# A minibinder at the phenylalanine loop of TsaE

A phenylalanine, set beside a leucine on a loop, was the landmark of this binding site. It belonged to the target, the tRNA threonylcarbamoyladenosine biosynthesis protein TsaE from unclassified Candidatus Melainabacteria. All structures and binding effects described here were computed, not measured.

Target sequence: MIIQKSMKRLKTFSHRISNSPEKTFRIAFDLASEISKSCLIGLTGEMGVGKTVFAKGFAEGLGIKELITSPTFLGISESYSGRFPFVHMDFYKKVVPKNLIEHFQKSKCIVLIEWINNFETVFKEKLNVDISVLIQYLRNKEGLILENEREIIVL

Starting minibinder, 68 residues: MEEVIKKFSPEGQKIAREALRLFKKYAKHHEVKDYREFLKLAKQLPKPEAEEFEKFIQEFYEELQKKV

Backbone model:
């Protein structure tokens, strides 16, 4: 019976509306606060949608002490100051070796990957994540962005 | 390559040459420990040198990917 896998996916599902960077930060903080074991999180969204704010709130929810900016050198950073070893990756115009990703997946750490769709472009395969977070602009019927509103969808 | 590293400070040159050695070792043997040590060393470079070294490494790595 495969019910356990289905229940796990349903447990992580949520849909929130954020109307500010502070709300986006809080949503991410709350998600991270619920994490009790190692996992891989994929974070997707358009440029400027709030992924960095989300990453900051997420790291704070893990108790990370360092100032979180983008992963700088070759798209990867590691932190050991929080509740878990934390690895933050960003595939925007950068390539992280596949076997390094696999290494961290086998380690008892939390891995947050921004621009995860670029992995599929480079390696021609999907990366299986435990939690998928999508941040989207909300748009009106003409397709115009509602500047202060975001959907944050956790699968 | 060597032309980029020669422009670094004496300390930067020492760090970059060892980091490059580790990166080449990783490229040949694919041992994750060598890549992690490479990252640790390369991050010690002062910011301007680190940015220039990163461009060099990224281009080299991308070319290796194309041959696969």
């Amino acid at each position: 019976m495969i019910i356990q896998k289905s229940m796990k996916r349903l447990k992580t599902f949520s849909h929130r509306i954020s109307n500010s960077p502070e709300k986006t930060f809080r949503i991410a903080f709350d998600l991270a606060s619920e994490i009790s074991k190692s996992c891989l999180i994929g974070l997707t969204g358009e440029m400027g949608v709030g992924k960095t704010v989300f990453a900051k709130g997420f790291a704070e929810g893990l108790g990370i002490k360092e100032l979180i900016t983008s992963p700088t050198f070759l798209g990867i950073s590691e932190s050991y100051s929080g509740r878990f070893p934390f690895v933050h990756m960003d595939f925007y115009k950068k390539v992280v070796p596949k076997n390094l990703i696999e290494h961290f997946q086998k380690s008892k750490c939390i891995v947050l990957i921004e621009w995860i769709n670029n992995f599929e472009t480079v390696f021609k395969e999907k990366l299986n994540v435990d939690i998928s977070v999508l941040i989207q602009y909300l748009r009106n019927k003409e397709g115009l962005i509602l500047e202060n509103e975001r959907e944050i969808i956790v699968l | 390559m060597e032309e980029v590293i020669k422009k670094f400070s004496p300390e930067g040159q020492k760090i970059a040459r060892e980091a490059l050695r580790l990166f080449k070792k990783y490229a040949k043997h694919h041992e994750v420990k060598d890549y992690r040590e490479f990252l640790k060393l390369a991050k010690q470079l002062p910011k301007p040198e680190a940015e220039e070294f990163e461009k060099f490494i990224q281009e080299f790595y991308e070319e290796l990917q194309k041959k696969v």

Helices 3 and 4 of the binder gathered around the target's F73 and L74, using F38, L39, A42, K43, E54, I57 and Q58. Binder R36 reached the target's E78, while binder Y26, H30, V32, Y35 and Y61 lay along the target's stretch from V95 to H103.

Each step made one or more swaps in the incumbent, the best design so far, and only improvements were carried forward. Swaps always refer to the binder.

## Helix 3 and its neighbors

Step 1 was R36D, and predicted binding was worse than the incumbent's. The arginine had formed a salt bridge with target E78, hydrogen-bonded to Y80 and H103, and rested against L100 and F104. With aspartate, the binder could not be placed reliably. A short acid probably lacked the reach for these partners and brought the same charge as E78.

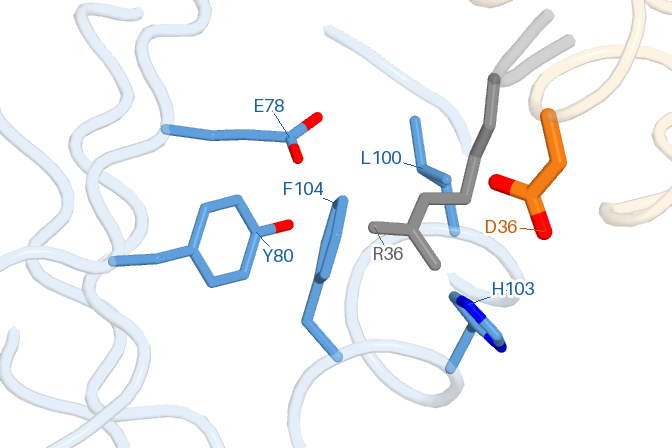
R36D near target E78, Y80, L100, H103 and F104, with the old side chain gray, the new one orange and target residues blue. Throughout, dashed lines are the polar contacts of just the one model drawn; the discussion ignores those that don't recur across predictions.

Step 2 made R36K/E54D/E62K; computed affinity roughly matched the incumbent's. K36 kept only the salt bridge to target E78. D54 did what glutamate had done, contacting target F73 and L74, hydrogen-bonding to the L74 backbone and pairing with K94. Binder K62 and Q58 gained contacts around target V95, while binder L39 lost target I76, so gains and losses may have cancelled.

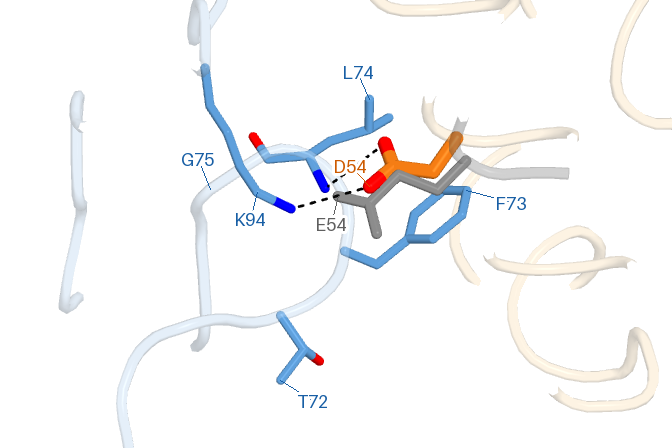
E54D beside the target's T72 to G75 segment and K94.

Step 3, L20Y/K43R, left modelled binding about as it was. Neither residue at position 20 engaged the target consistently. R43, long and positive like lysine, preserved the contact with target F73 and the hydrogen bond to the I76 backbone.

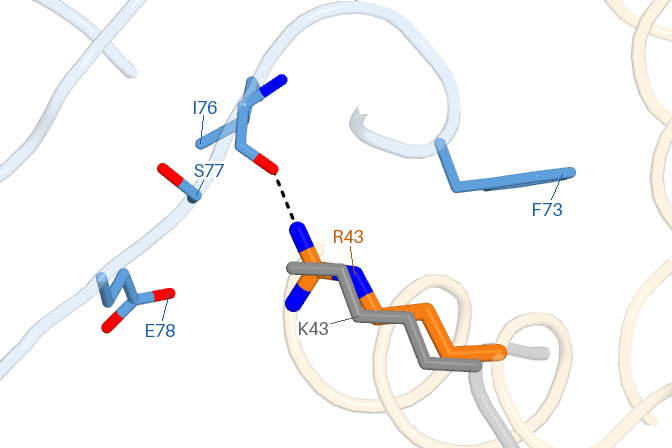
K43R with target F73, I76, S77 and E78.

## Around the ring of target F73

In step 4, the predicted effect of A42L/E62S was detrimental. A42 had sat against target F73, whereas E62 had only grazed target K93. The variant gave no dependable binding geometry. Leucine may have crowded the ring, although neither swap was tested alone.

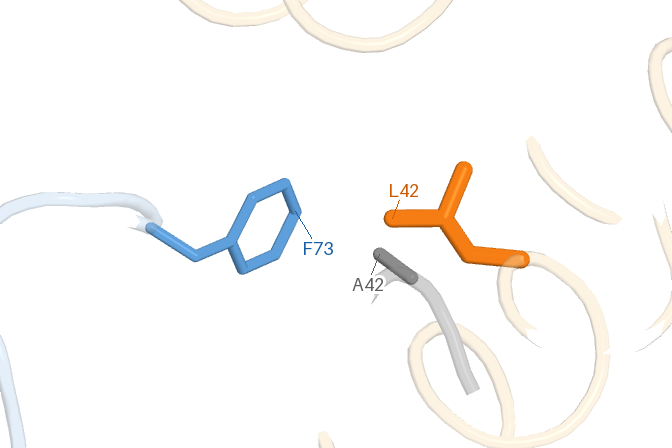
A42L next to target F73.

Step 5 introduced A50W, which according to the model increased binding, and the variant became the incumbent. Alanine had scarcely reached target F73, but tryptophan lay against it. The broad indole plausibly buried more of that hydrophobic ring.

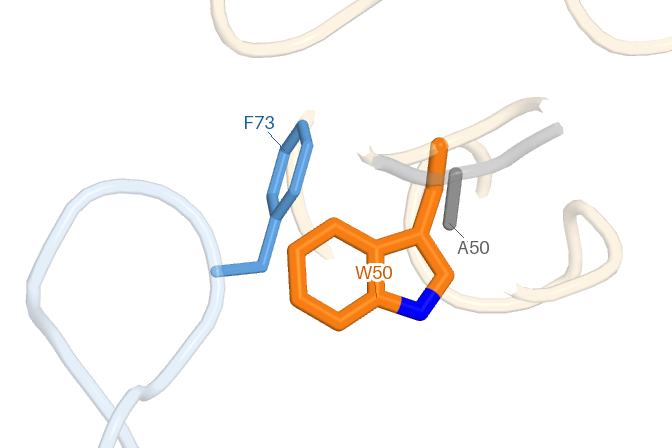
A50W next to target F73.

After A42G/K43R in step 6, predicted binding was better than the incumbent's, and both swaps were kept. G42 nearly lost touch with target F73, and R43 left the ring while retaining the bond to the I76 backbone. Meanwhile binder F53 met target F73 and binder W50 met target P71, though binder I57 lost target L74. Removing a methyl group may have let the ring settle differently, but the credit belonged to the pair.

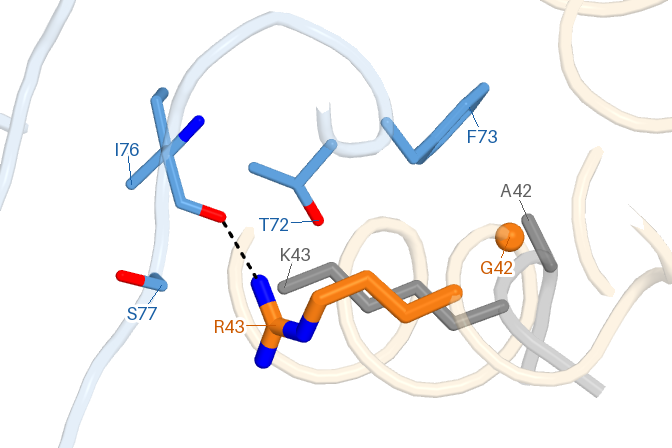
A42G and K43R with target T72, F73, I76 and S77.

## The surroundings of target L74

Step 7 made Y26H/L39F/K47F; computed affinity fell far below the incumbent's. Y26 had contacted target P97 and hydrogen-bonded to N99, L39 had nestled among target F73, L74 and I76, and K47 had brushed target P71. No trustworthy complex emerged. Crowding at position 39 or loss of the tyrosine's contacts could have been responsible.

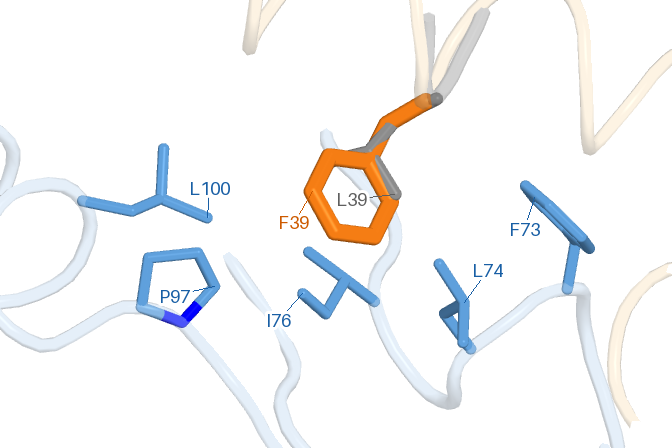
L39F laid onto the earlier design's pose, among target F73, L74, I76, P97 and L100.

Step 8, E54I, greatly weakened predicted binding and left the binder's placement uncertain. Isoleucine could offer hydrophobic surface to target F73 and L74, but could neither hydrogen-bond to the L74 backbone nor pair with K94 as glutamate had. This greasy loop apparently needed a polar partner too.

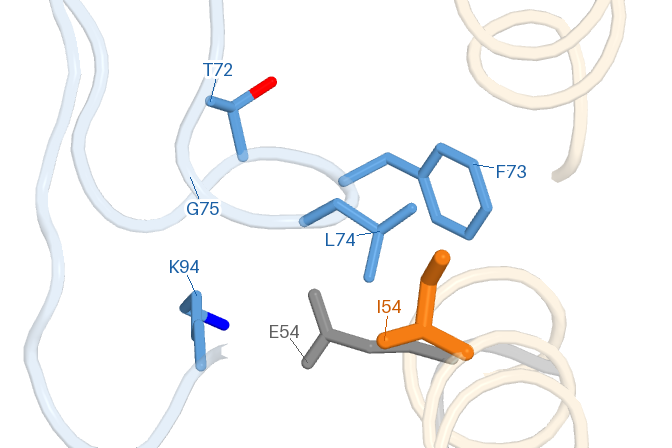
E54I laid onto the earlier design's pose, near target F73, L74 and K94.

In step 9, the modelled effect of W50A/E54P/Y61F was unfavorable. A50 gave up the tryptophan's contacts with target P71, T72 and F73. P54 still touched target F73 and L74 but lost the hydrogen bond and salt bridge, and proline also tends to disturb helices. F61 kept target V95 and added P97, evidently too little to compensate.

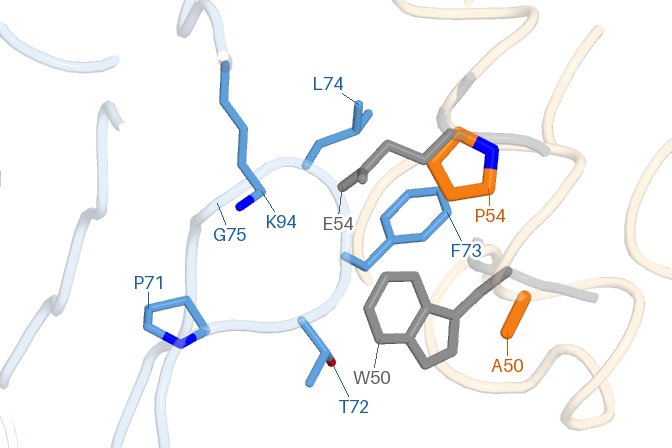
E54P and W50A along the target's P71 to G75 segment, with K94.

Step 10 was L39I, which according to the model sharply decreased binding. Leucine had fitted against target F73, L74 and I76, whereas its isomer yielded no reliable arrangement. Isoleucine branches closer to the backbone, so shape seemed to matter here beyond hydrophobicity.

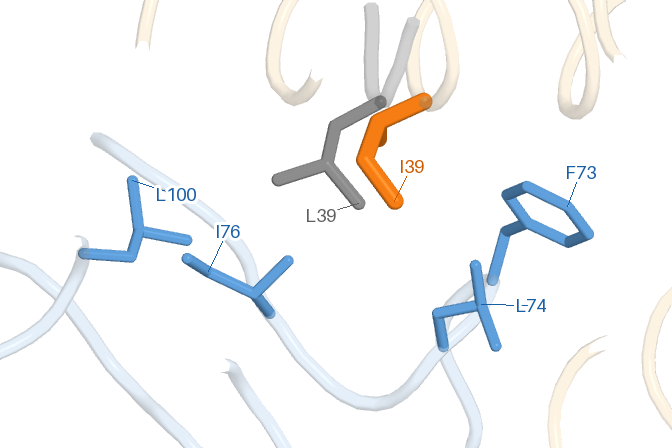
L39I among target F73, L74, I76 and L100.

## From target L74 toward V95 and N99

After Y61L in step 11, predicted binding was better than the incumbent's, and the swap was retained. Tyrosine had leaned on target V95; leucine only skimmed L74, V95 and P97, while binder I57 regained target L74. The smaller side chain may have let helix 4 seat better, since its own light contacts did not explain the gain.

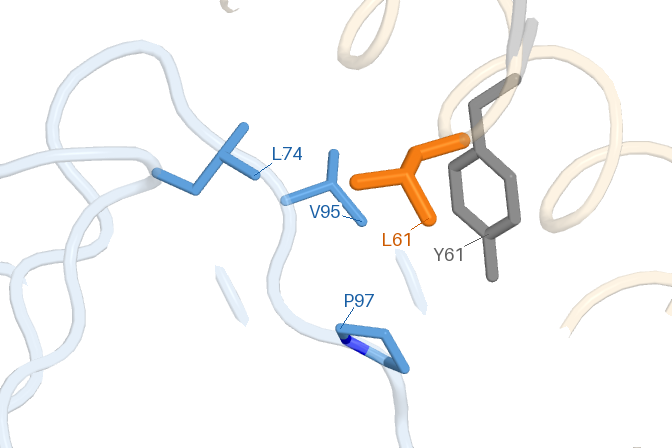
Y61L with target L74, V95 and P97.

Step 12 made Y35F/I57E; expected affinity decreased relative to the incumbent. The binder shifted, with F35 leaving target P97, keeping L100 and meeting L74, I76 and F104. Binder Y26 moved from target P97 and N99 to L100 and H103. Where I57 had simply touched target L74, E57 also bonded to its backbone and reached F73 and K94. These new contacts may not have repaid the cost of the shift or of partly burying a charge.

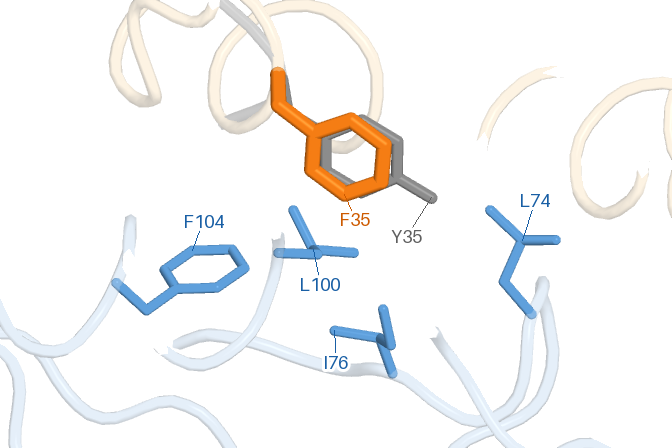
Y35F with target L74, I76, L100 and F104, the old binder laid onto the new pose.

Step 13, F38R/L61K, weakened computed binding severely, and no credible docking remained. F38 had covered target F73 and L74, and L61 had lain near target L74, V95 and P97. Both swaps aimed positive charges at nonpolar surface, where shedding their water would probably be costly.

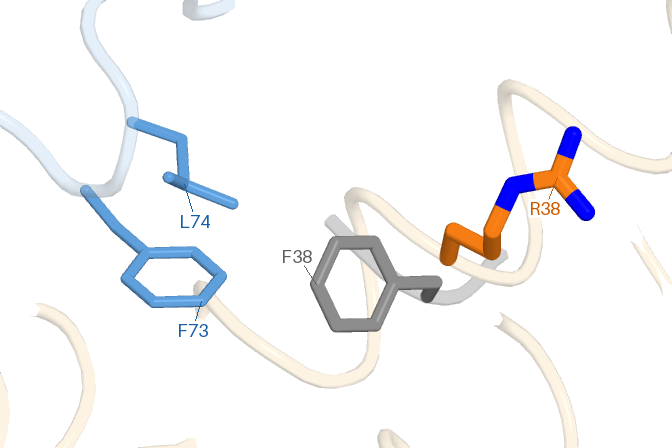
F38R laid onto the earlier design's pose, beside target F73 and L74.

In step 14, the predicted effect of E31N was essentially neutral. This binder loop position had no lasting contact with the target before or after. A new contact between binder R43 and target S77 brought no clear benefit.

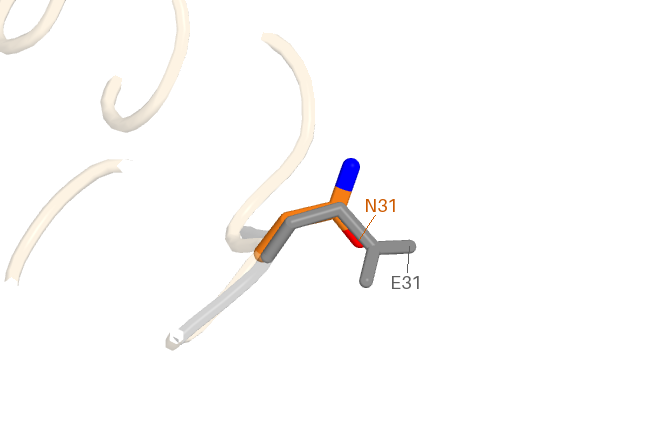
E31N, with no target residue close enough to be drawn.

## Charged positions and the rim

Step 15 introduced W50R/E62R, which according to the model increased binding, and both swaps entered the incumbent. R50 held target F73 but released P71 and T72. R62 grazed target K93 as well as V95, and binder E54 lost its packing against target K94. Arginine can lie flat on an aromatic ring, but the contacts did not account for the improvement.

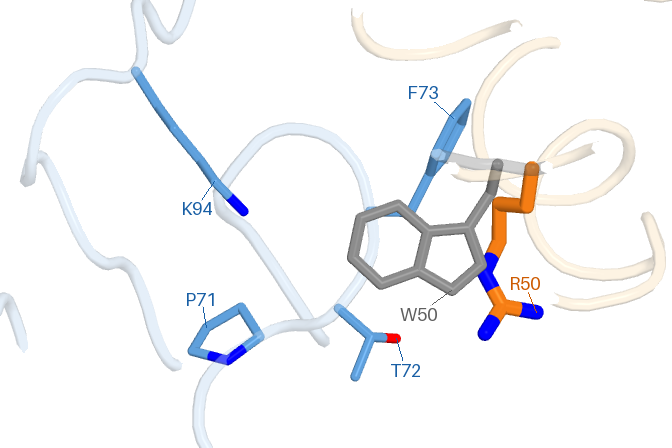
W50R with target P71, T72, F73 and K94.

After L41I/E54D/Q65A in step 16, modelled binding was better than the incumbent's, and all three were adopted. Position 41 stayed clear of the target, and D54 preserved the glutamate's interactions. A65 kept target F123 but lost the glutamine's packing and backbone hydrogen bond at V122, while binder F38 lost target F73. The source of the gain was unclear, though the shorter acid was again tolerated.

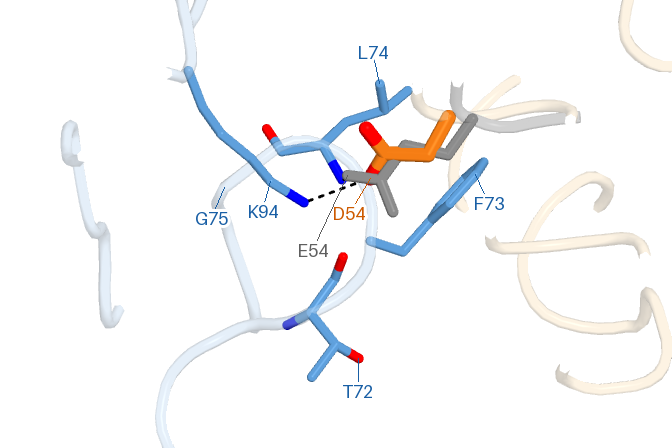
E54D near target T72, F73, L74, G75 and K94.

Step 17 made R36Y; predicted affinity dropped relative to the incumbent. Tyrosine hardly reached target E78, giving up the arginine's salt bridge, its bond to Y80 and its contacts with L100 and F104. Binder R43 paired with target E78 instead, apparently without making up the loss.

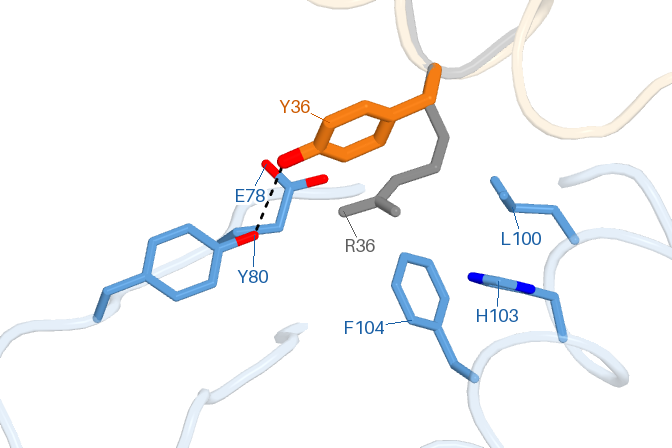
R36Y with target E78, Y80, L100, H103 and F104.

Step 18, V32S/D54L/L61W, greatly weakened computed binding and left no well-defined complex. V32 had contacted target N99, L100 and H103, and L61 had by then settled against target V95 and P97. Losing the acid at 54 echoed step 8, though a polar serine or bulky tryptophan could also have contributed.

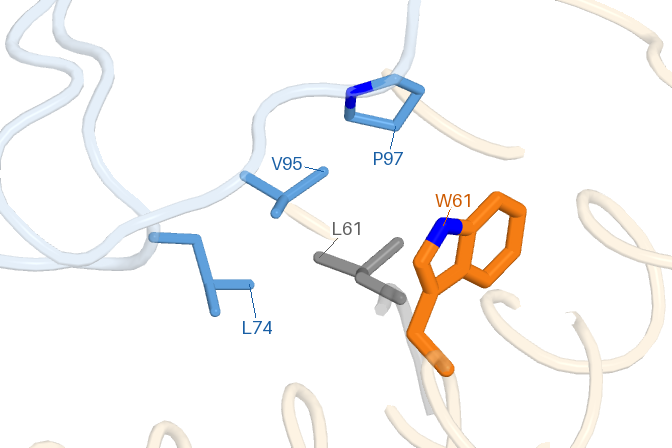
L61W laid onto the earlier design's pose, near target L74, V95 and P97.

## The interface as a whole

The best design came from step 16 and carried L41I/A42G/K43R/A50R/E54D/Y61L/E62R/Q65A. Its predicted binding was far better than the starting design's, and its interface was modelled with confidence.

Final sequence: MEEVIKKFSPEGQKIAREALRLFKKYAKHHEVKDYREFLKIGRQLPKPEREEFDKFIQEFLRELAKKV

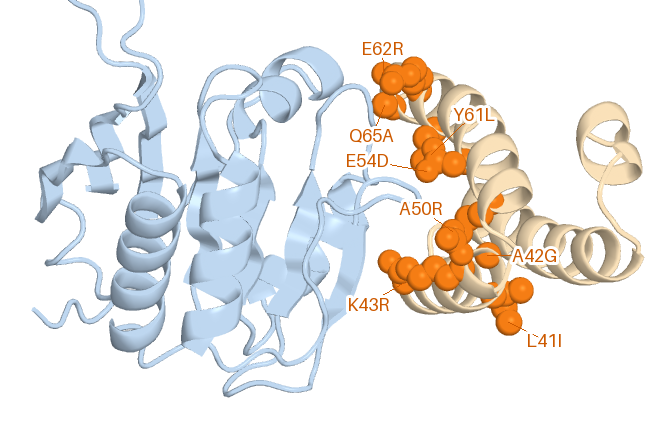
The final complex, with the target pale blue, the binder pale orange and side chains that differ from the start as orange spheres.

The predictions favored a binder that enclosed the target's F73 and L74 with hydrophobic side chains, here F38, L39, F53 and I57, with leucine preferred at 39. They also favored an acid at binder position 54, either aspartate or glutamate, to meet the target's L74 backbone and K94. Position 36 called for a positive side chain facing target E78, with arginine reaching partners that lysine missed.

Around this core, the better-predicted designs had a very small residue at 42, tryptophan or arginine at 50 against target F73, and leucine at 61 beside target V95 and P97. Single swaps argued against isoleucine at 39 and against removing the acid at 54 or the positive charge at 36. Combined swaps suggested, less firmly, avoiding added bulk at 39 and 42 and charges at 38, 57 and 61.